# Shaping a nanobody interface against YukD

The target was YukD from Acetatifactor.

Target sequence: MAANKAIITLNLVSMGISHDLEVPLDISANELCAALFQRYMPDRDSDVQQYYLKSERPIALLRGERTLREYGLRDGSVINITR

Starting nanobody, numbered sequentially along the chain: QVQLVESGGGLVQAGGSLRLSCAVSGRTSDTKAVGWFRQAPGKEREFVAGIKSFLDVTYVADSAKGRFTISRDNAKNSVYLQMDSLKPEDTALYYCAAALRYFRGGNFDPSVFDYWGQGTQVTVSS

The predicted pose of the binder on its target:
């Protein structure tokens, strides 16, 4: 039986905020980015700076249409919103 | 095992507003997305707006961007479509639908939705 969700640690690096989040593994990295930016950073675009998602366990730059499962994310993975 | 009941339709003048409600009952914890679709006479059913259960991420069709807003009230198991700046071309039968499985992307294909409401008529006069 394949897990369809994982509990990860989400770090909003610029704000110094960290908490656990349950994520569905079958969404794409692009969908994850859109969701997180919509929920946590709705007015970030006044700067020229661009945020991105970097995971740990495994280390990866999360982007594109690959799913979180395809990236190998799992319980205990870390996702950093950083610039 | 999921029932959806739309309400809030009616007759409104162009430029006006309506708020549609979709009451979701039954096995609501399994719902991964709720979408609003519409069908005008002689046309295919088309996506209007949707909300996914993950972080309540919303999607709005290009024809409705800036005018329609989708939201969810978990306490009432309801999803709402706020329609502002209505145009005669928005006239259609509006359906809400629920998907029980995750799906990729923001283009909500009707084929991935498992349960459908009966629809509520919206008529926009000029």
């Amino acid at each position: 039986m394949a897990a369809n969700k994982a509990i990860i640690t989400l770090n909003l690096v610029s704000m110094g905020i960290s908490h656990d989040l349950e994520v569905p593994l079958d969404i794409s990295a692009n969908e994850l980015c859109a969701a997180l930016f919509q929920r946590y950073m709705p007015d970030r675009d006044s700067d020229v700076q661009q945020y991105y998602l970097k995971s740990e366990r495994p280390i990866a730059l999360l982007r594109g249409e690959r799913t979180l499962r395809e990236y190998g994310l799992r319980d205990g993975s870390v996702i950093n919103i950083t610039r | 095992q999921v029932q959806l009941v739309e309400s809030g339709g009616g007759l409104v003048q162009a430029g006006g507003s309506l708020r549609l409600s979709c009451a979701v009952s039954g096995r609501t914890s399994d719902t991964k997305a709720v979408g609003w679709f519409r069908q005008a006479p002689g046309k295919e059913r088309e996506f209007v707006a949707g909300i996914k259960s993950f972080l309540d991420v919303t999607y709005v069709a290009d024809s409705a961007k800036g005018r329609f807003t989708i939201s969810r009230d978990n306490a009432k198991n309801s999803v709402y479509l706020q329609m502002d700046s209505l145009k005669p071309e928005d006239t259609a039968l509006y359906y809400c639908a629920a998907a029980l499985r995750y799906f990729r992307g923001g283009n909500f294909d009707p084929s991935v939705f498992d349960y459908w409401g009966q629809g509520t008529q919206v008529t926009v006069s000029s």

All structures and binding outcomes here were computed, and none has been checked by experiment.

## The CDR2 and CDR3 loops

The first mutant, L55V/G105T, shortened a leucine in the binder's CDR2 and gave a side chain to a glycine in CDR3. The starting design could not be placed reliably on YukD, so neither original residue had known partners. With this pair of substitutions, interaction with the target was predicted to be disfavoured. The mutant's placement was also uncertain, leaving no contacts to explain the result, and the starting sequence remained the working design.

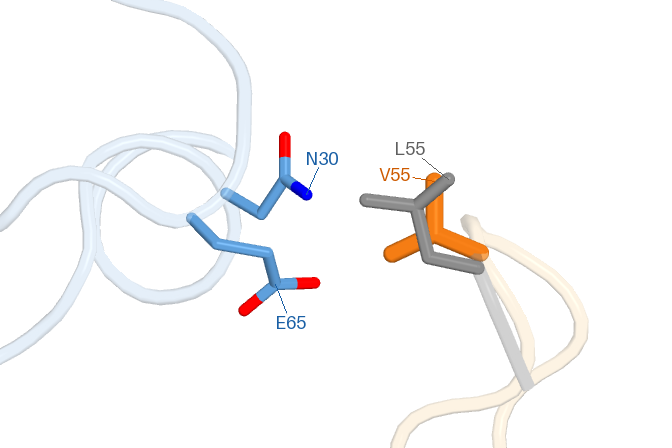
L55V near target N30 and E65, with the old binder laid onto the new pose, the old side chain in gray, the new one in orange and target residues in blue. Throughout, dashed lines are the polar contacts of just the one model drawn; the text follows the consensus of the predictions, so the two can differ.

V57E replaced a hydrophobic CDR2 valine, whose partners were likewise unknown, with a longer, negatively charged glutamate. In the model, binding moved downward relative to the working design. No dependable arrangement of the two proteins emerged to suggest why, and the substitution was dropped.

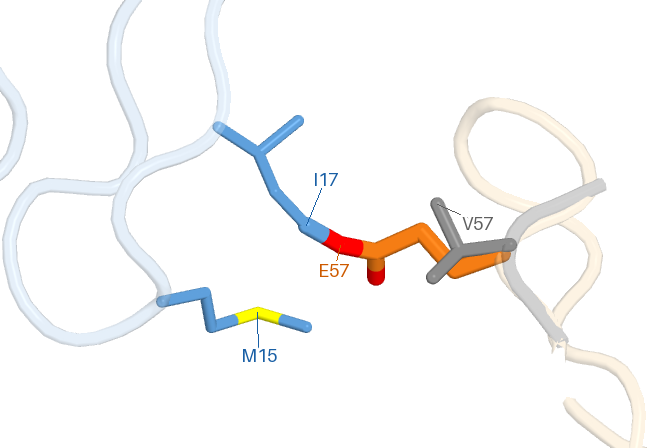
V57E with target M15 and I17, the old binder laid onto the new pose.

L55F exchanged the CDR2 leucine, still without assignable contacts, for an aromatic ring. This mutant was predicted to be a worse binder than the working design. Its position on the target was too uncertain to interpret, and L55 stayed.

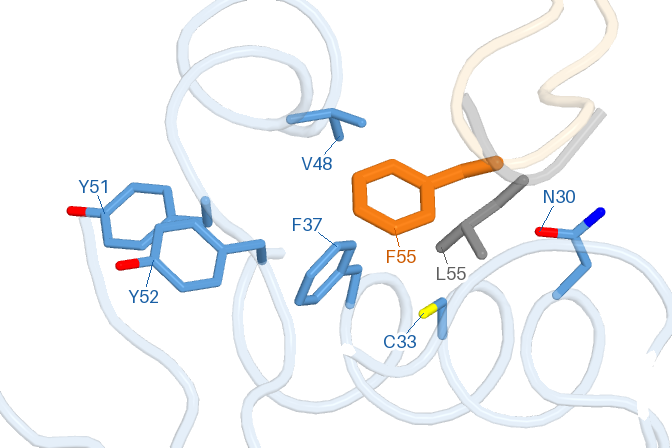
L55F with target N30, C33, F37, V48, Y51 and Y52, the old binder superimposed on the new pose.

Next door, F54P put proline in place of a phenylalanine whose surroundings were equally undefined. The mutant showed reduced predicted binding and was set aside. Proline both removes the aromatic ring and restricts the backbone, but without a trustworthy complex there was no telling which mattered.

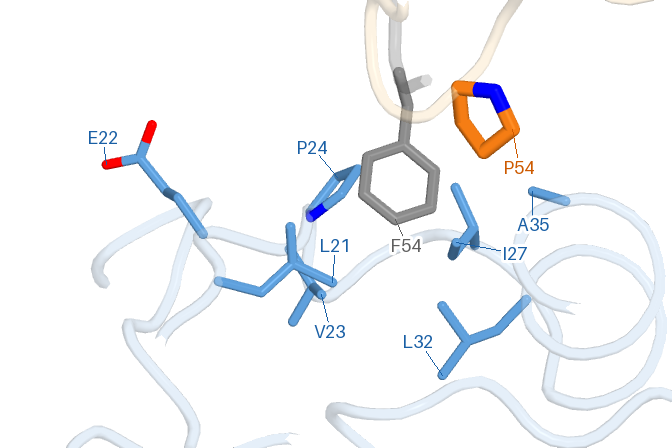
F54P beside target L21, E22, V23, P24, I27, L32 and A35.

V57A/L100T trimmed the CDR2 valine to alanine and changed a CDR3 leucine to a smaller, polar threonine. Neither old residue had established partners. The mutant was predicted to engage the target more strongly than the starting sequence did, and it became the working design.

The complex could now be interpreted. Binder A57 lay at the edge of contact with A35 and Q38 on a target helix, while T100 had no consistent partner on YukD. A small side chain at position 57 may have let CDR2 approach that helix, or threonine may have altered how CDR3 sat. Because the substitutions arrived together, neither could take the credit alone.

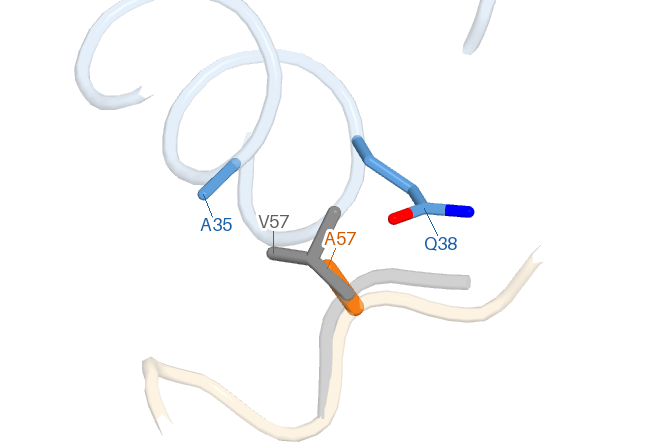
V57A beside target A35 and Q38.

F54L/G105D was made on this new background. Binder F54 rested against target V23, P24, I27, L32 and A35, a hydrophobic patch assembled from a strand, a loop and the helix, while binder G105 just grazed target E31. Interaction with the target was predicted to be heavily disfavoured, and the mutant no longer had a reliable placement. Leucine may have filled the patch less completely than the ring did, and aspartate may have been repelled by E31. The pair could not distinguish these explanations, and both substitutions were discarded.

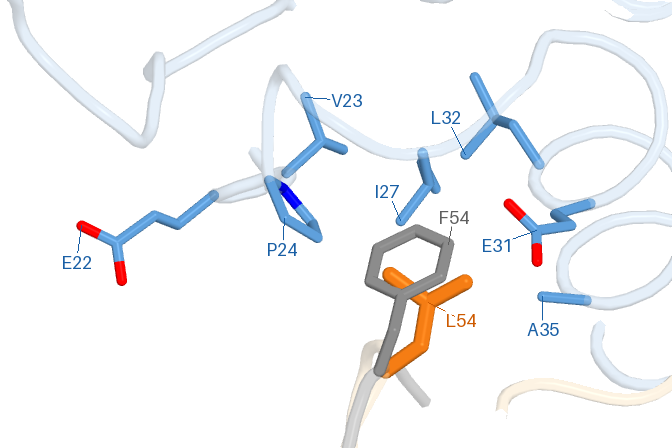
F54L among target E22, V23, P24, I27, E31, L32 and A35.

## CDR1 and the flank of CDR2

T31V swapped a hydroxyl for a methyl group in the binder's CDR1, where the threonine made no lasting contact with YukD. Modelled binding moved neither appreciably up nor down. Valine found no regular partner either, as might be expected of a similarly shaped residue outside the contact surface. The working design kept T31.

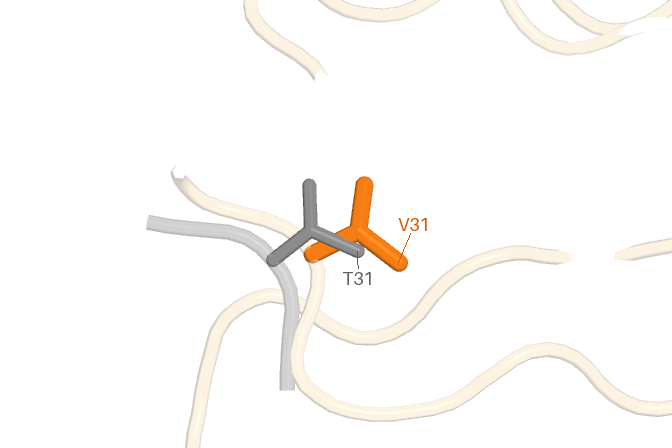
T31V, with no target residue near enough to be drawn.

K52G removed a whole CDR2 side chain, a lysine that lay against target E31 and formed a salt bridge with it. The mutant was predicted to be a far better binder than the working design and took its place.

G52 itself made no persistent contact, and the gains appeared elsewhere. Binder F54 now also reached target L36, and the backbone of binder F103 formed hydrogen bonds with target S28 and E31. The long lysine had plausibly acted as a spacer, keeping both loops from settling onto the surface, although glycine's backbone freedom could also have helped. A salt bridge can look valuable in a structure and still cost more than it returns, since both charges must shed water and both side chains must fit.

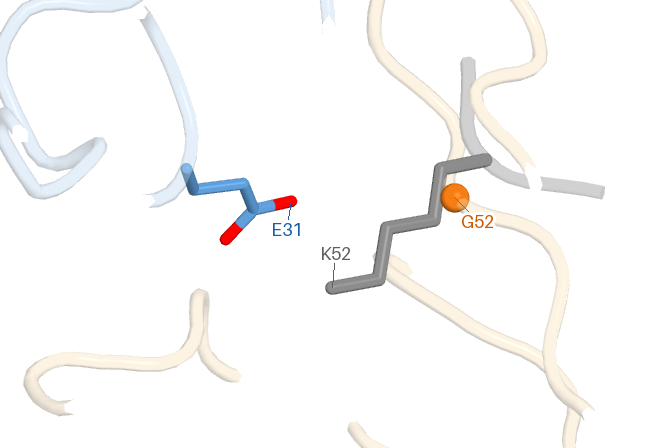
K52G beside target E31.

## CDR3 and the polar edges of the site

D56E/G106N lengthened a CDR2 aspartate that only brushed target Q38, and added an amide side chain to a CDR3 glycine with no regular target partner. The mutant showed reduced binding in the prediction and was not kept. E56 still only brushed Q38, and N106 found nothing to hold, so the contacts did not account for the decline.

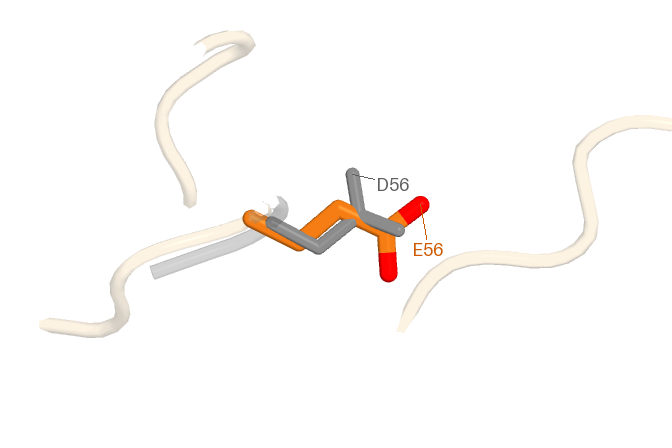
D56E, with no target residue within drawing distance.

F103L/R104D changed two adjacent CDR3 residues. Binder F103 had been hydrogen bonding through its backbone to target S28 and E31, and binder R104, whose charge was now reversed, had formed a salt bridge with target E70. As modelled, the mutant engaged the target more strongly than the working design did, and both substitutions were carried forward.

L103 kept only glancing contact with S28 and E31, but D104 hydrogen bonded to target S28 and N30 and nestled against N30. Target E31 gained new hydrogen bonds from binder Y59 and the backbone of binder G105. A short carboxylate is a good acceptor for serine and asparagine side chains, and this rearranged network apparently outweighed both the lost salt bridge and the closeness of D104 to the similarly charged target E65. The separate contribution of each substitution remained unknown.

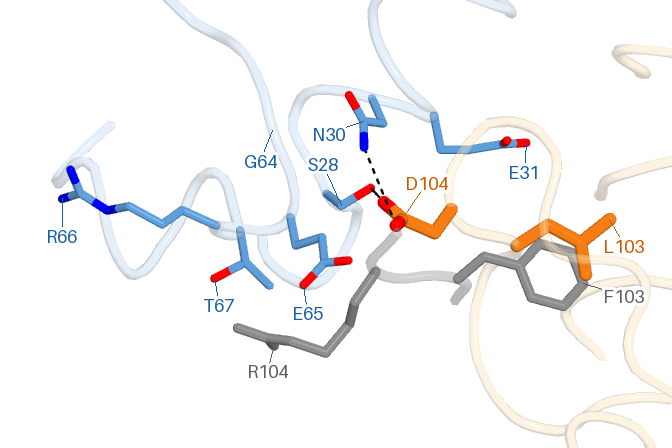
F103L/R104D with target S28, N30, E31 and the stretch from G64 to T67.

Y59Q/Y102L replaced two binder tyrosines. In CDR2, Y59 hydrogen bonded to target E31 and leaned on A34; in CDR3, Y102 covered target P24, D26 and I27. The prediction strongly disfavoured interaction for this mutant, and the working design stood. No reliable complex remained in which to read new contacts. Losing a broad ring from each loop probably removed too much packing surface, though the pair did not reveal how the cost was shared.

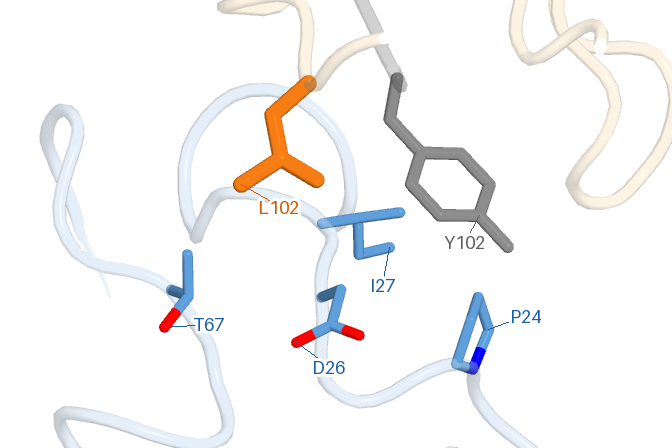
Y102L with target P24, D26, I27 and T67.

## Along the target helix

A57E introduced glutamate where the binder's small alanine now sat snugly against target A35. Computed binding moved sharply downward from that of the working design, so alanine was retained.

E57 touched both A35 and Q38 of the target, and new packing appeared between binder Y59 and target Q38, and between binder Y102 and target E31. However, binder F54 lost its reach to target L36, and the hydrogen bonds from binder T58 to Q38 and from Y59 to E31 disappeared. The larger, charged side chain seems to have pushed CDR2 out of its close fit along the helix. That reading agreed with the earlier setback for V57E, and it showed why gaining contacts need not improve an interface.

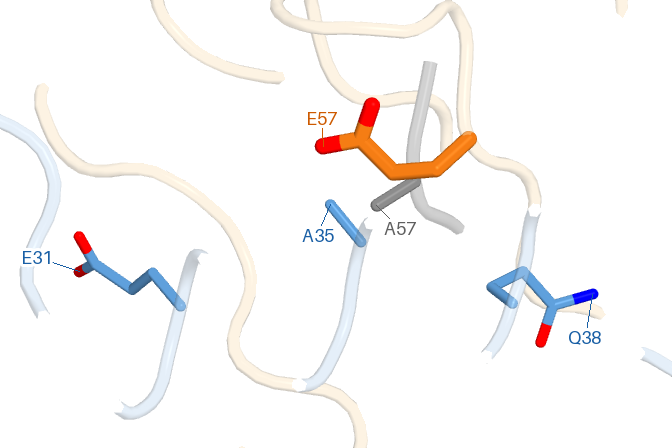
A57E beside target E31, A35 and Q38.

L55F was then tried on the current background, in which the binder's leucine lay against target A35, L36 and R39. The mutant was predicted to be a far worse binder than the working design and was rejected. F55 kept L36 and R39 but traded A35 for target L21, while over in CDR3, D104 lost its packing against target N30. The rigid ring may have been too bulky to sit where leucine had, shifting the binder. Phenylalanine had now fared poorly here on two backgrounds, suggesting that shape mattered as well as hydrophobicity.

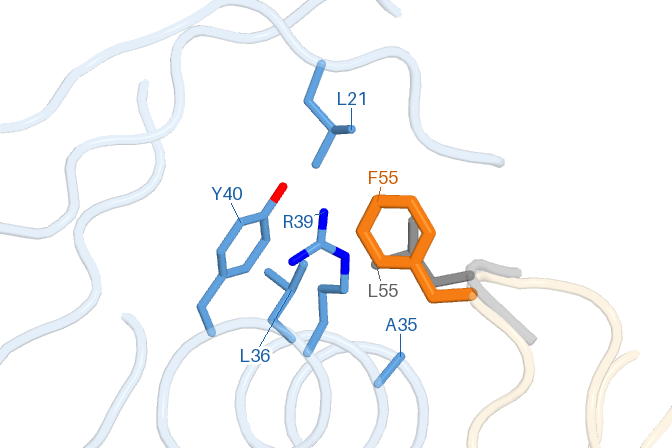
L55F among target L21, A35, L36, R39 and Y40.

D104Q/G105N altered the CDR3 segment facing the start of the helix. Binder D104 hydrogen bonded to target S28 and N30 and lay against N30, near the negative charge of E65, while the backbone of binder G105 bonded to target E31. The mutant showed greatly reduced predicted binding, and neither substitution was adopted.

Q104 kept only the bond to S28. N105 rested on N30 but lacked the backbone bond to E31, which binder L103 now made instead, and binder Y59 came away from target A34. Removing the charge near E65 evidently did not compensate. Glutamine may have been too long to serve both S28 and N30, or the loop may have needed glycine's compactness at position 105.

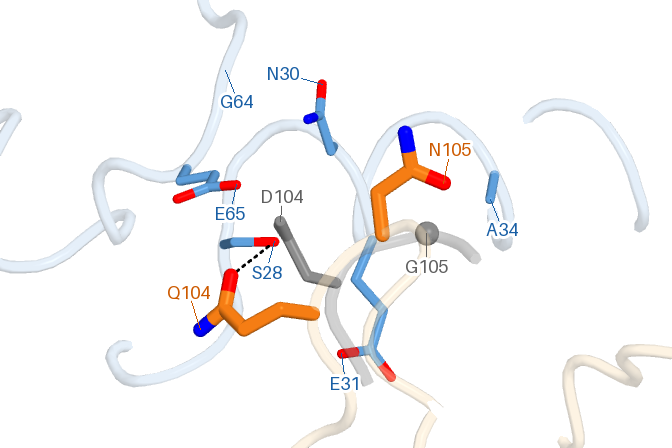
D104Q/G105N with target S28, N30, E31, A34, G64 and E65.

## The hydrophobic surface around target P24

Y102L, this time alone, replaced the CDR3 tyrosine that covered target P24, D26 and I27. The mutant was predicted to engage the target much less strongly than the working design did, and it could not be positioned with confidence. This substitution was therefore enough to cause a large loss even with binder Y59 intact. Aromatic rings often stack well against proline, and a branched leucine probably could not supply the same flat face. Y102 was kept.

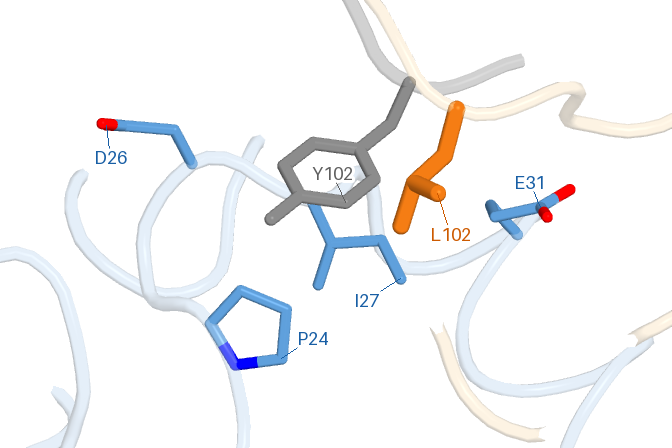
Y102L with target P24, D26, I27 and E31, the mutant laid onto the earlier design's pose.

F54M substituted a flexible methionine for the CDR2 ring seated among target V23, P24, I27, L32, A35 and L36. Interaction with the target was predicted to be strongly disfavoured, and the working design was unchanged. The binder again lost its well-defined placement. Since methionine is also hydrophobic, the patch seemed to call for the breadth and rigidity of phenylalanine, an inference consistent with the earlier mutants carrying proline or leucine here.

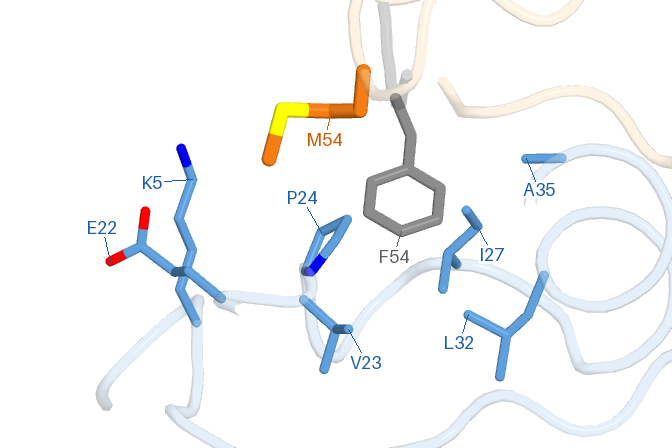
F54M with target K5, E22, V23, P24, I27, L32 and A35, the mutant laid onto the earlier design's pose.

## The interface as a whole

The best design overall carried K52G/V57A/L100T/F103L/R104D. It was predicted to bind far better than the starting nanobody, with a confidently modelled interface.

Final sequence: QVQLVESGGGLVQAGGSLRLSCAVSGRTSDTKAVGWFRQAPGKEREFVAGIGSFLDATYVADSAKGRFTISRDNAKNSVYLQMDSLKPEDTALYYCAAATRYLDGGNFDPSVFDYWGQGTQVTVSS

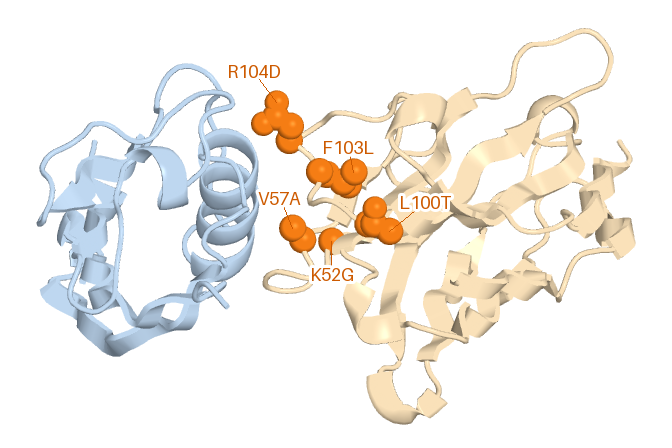
The whole final complex, with the target in pale blue, the binder in pale orange and the side chains that differ from the start as orange spheres.

Against YukD, the predictions favoured two aromatic anchors on the binder: F54 in the hydrophobic patch between the target's strand and helix, and Y102 over target P24, D26 and I27. Along the helix, they favoured a medium-sized aliphatic side chain at binder position 55 and a small one at 57, with binder T58 and Y59 hydrogen bonding to target Q38 and E31, respectively. Glycine at binder position 52 was much preferred to lysine, apparently because it left room for both loops to close in.

At the polar edge, the preferred arrangement had a short hydrogen-bond acceptor, binder D104, facing target S28 and N30, and a glycine at 105 offering its backbone to target E31. Binder T100 and L103 belonged to favourable pairs but made little or no contact, so their own value remained open.

The predictions argued against replacing either aromatic anchor with a non-aromatic hydrophobic residue, and against phenylalanine at 55 or glutamate at 57. Every mutant that added a side chain at binder position 105 or 106 also fared worse, though always alongside another substitution. Overall, they favoured close packing and well-placed hydrogen bonds, even at the price of a salt bridge.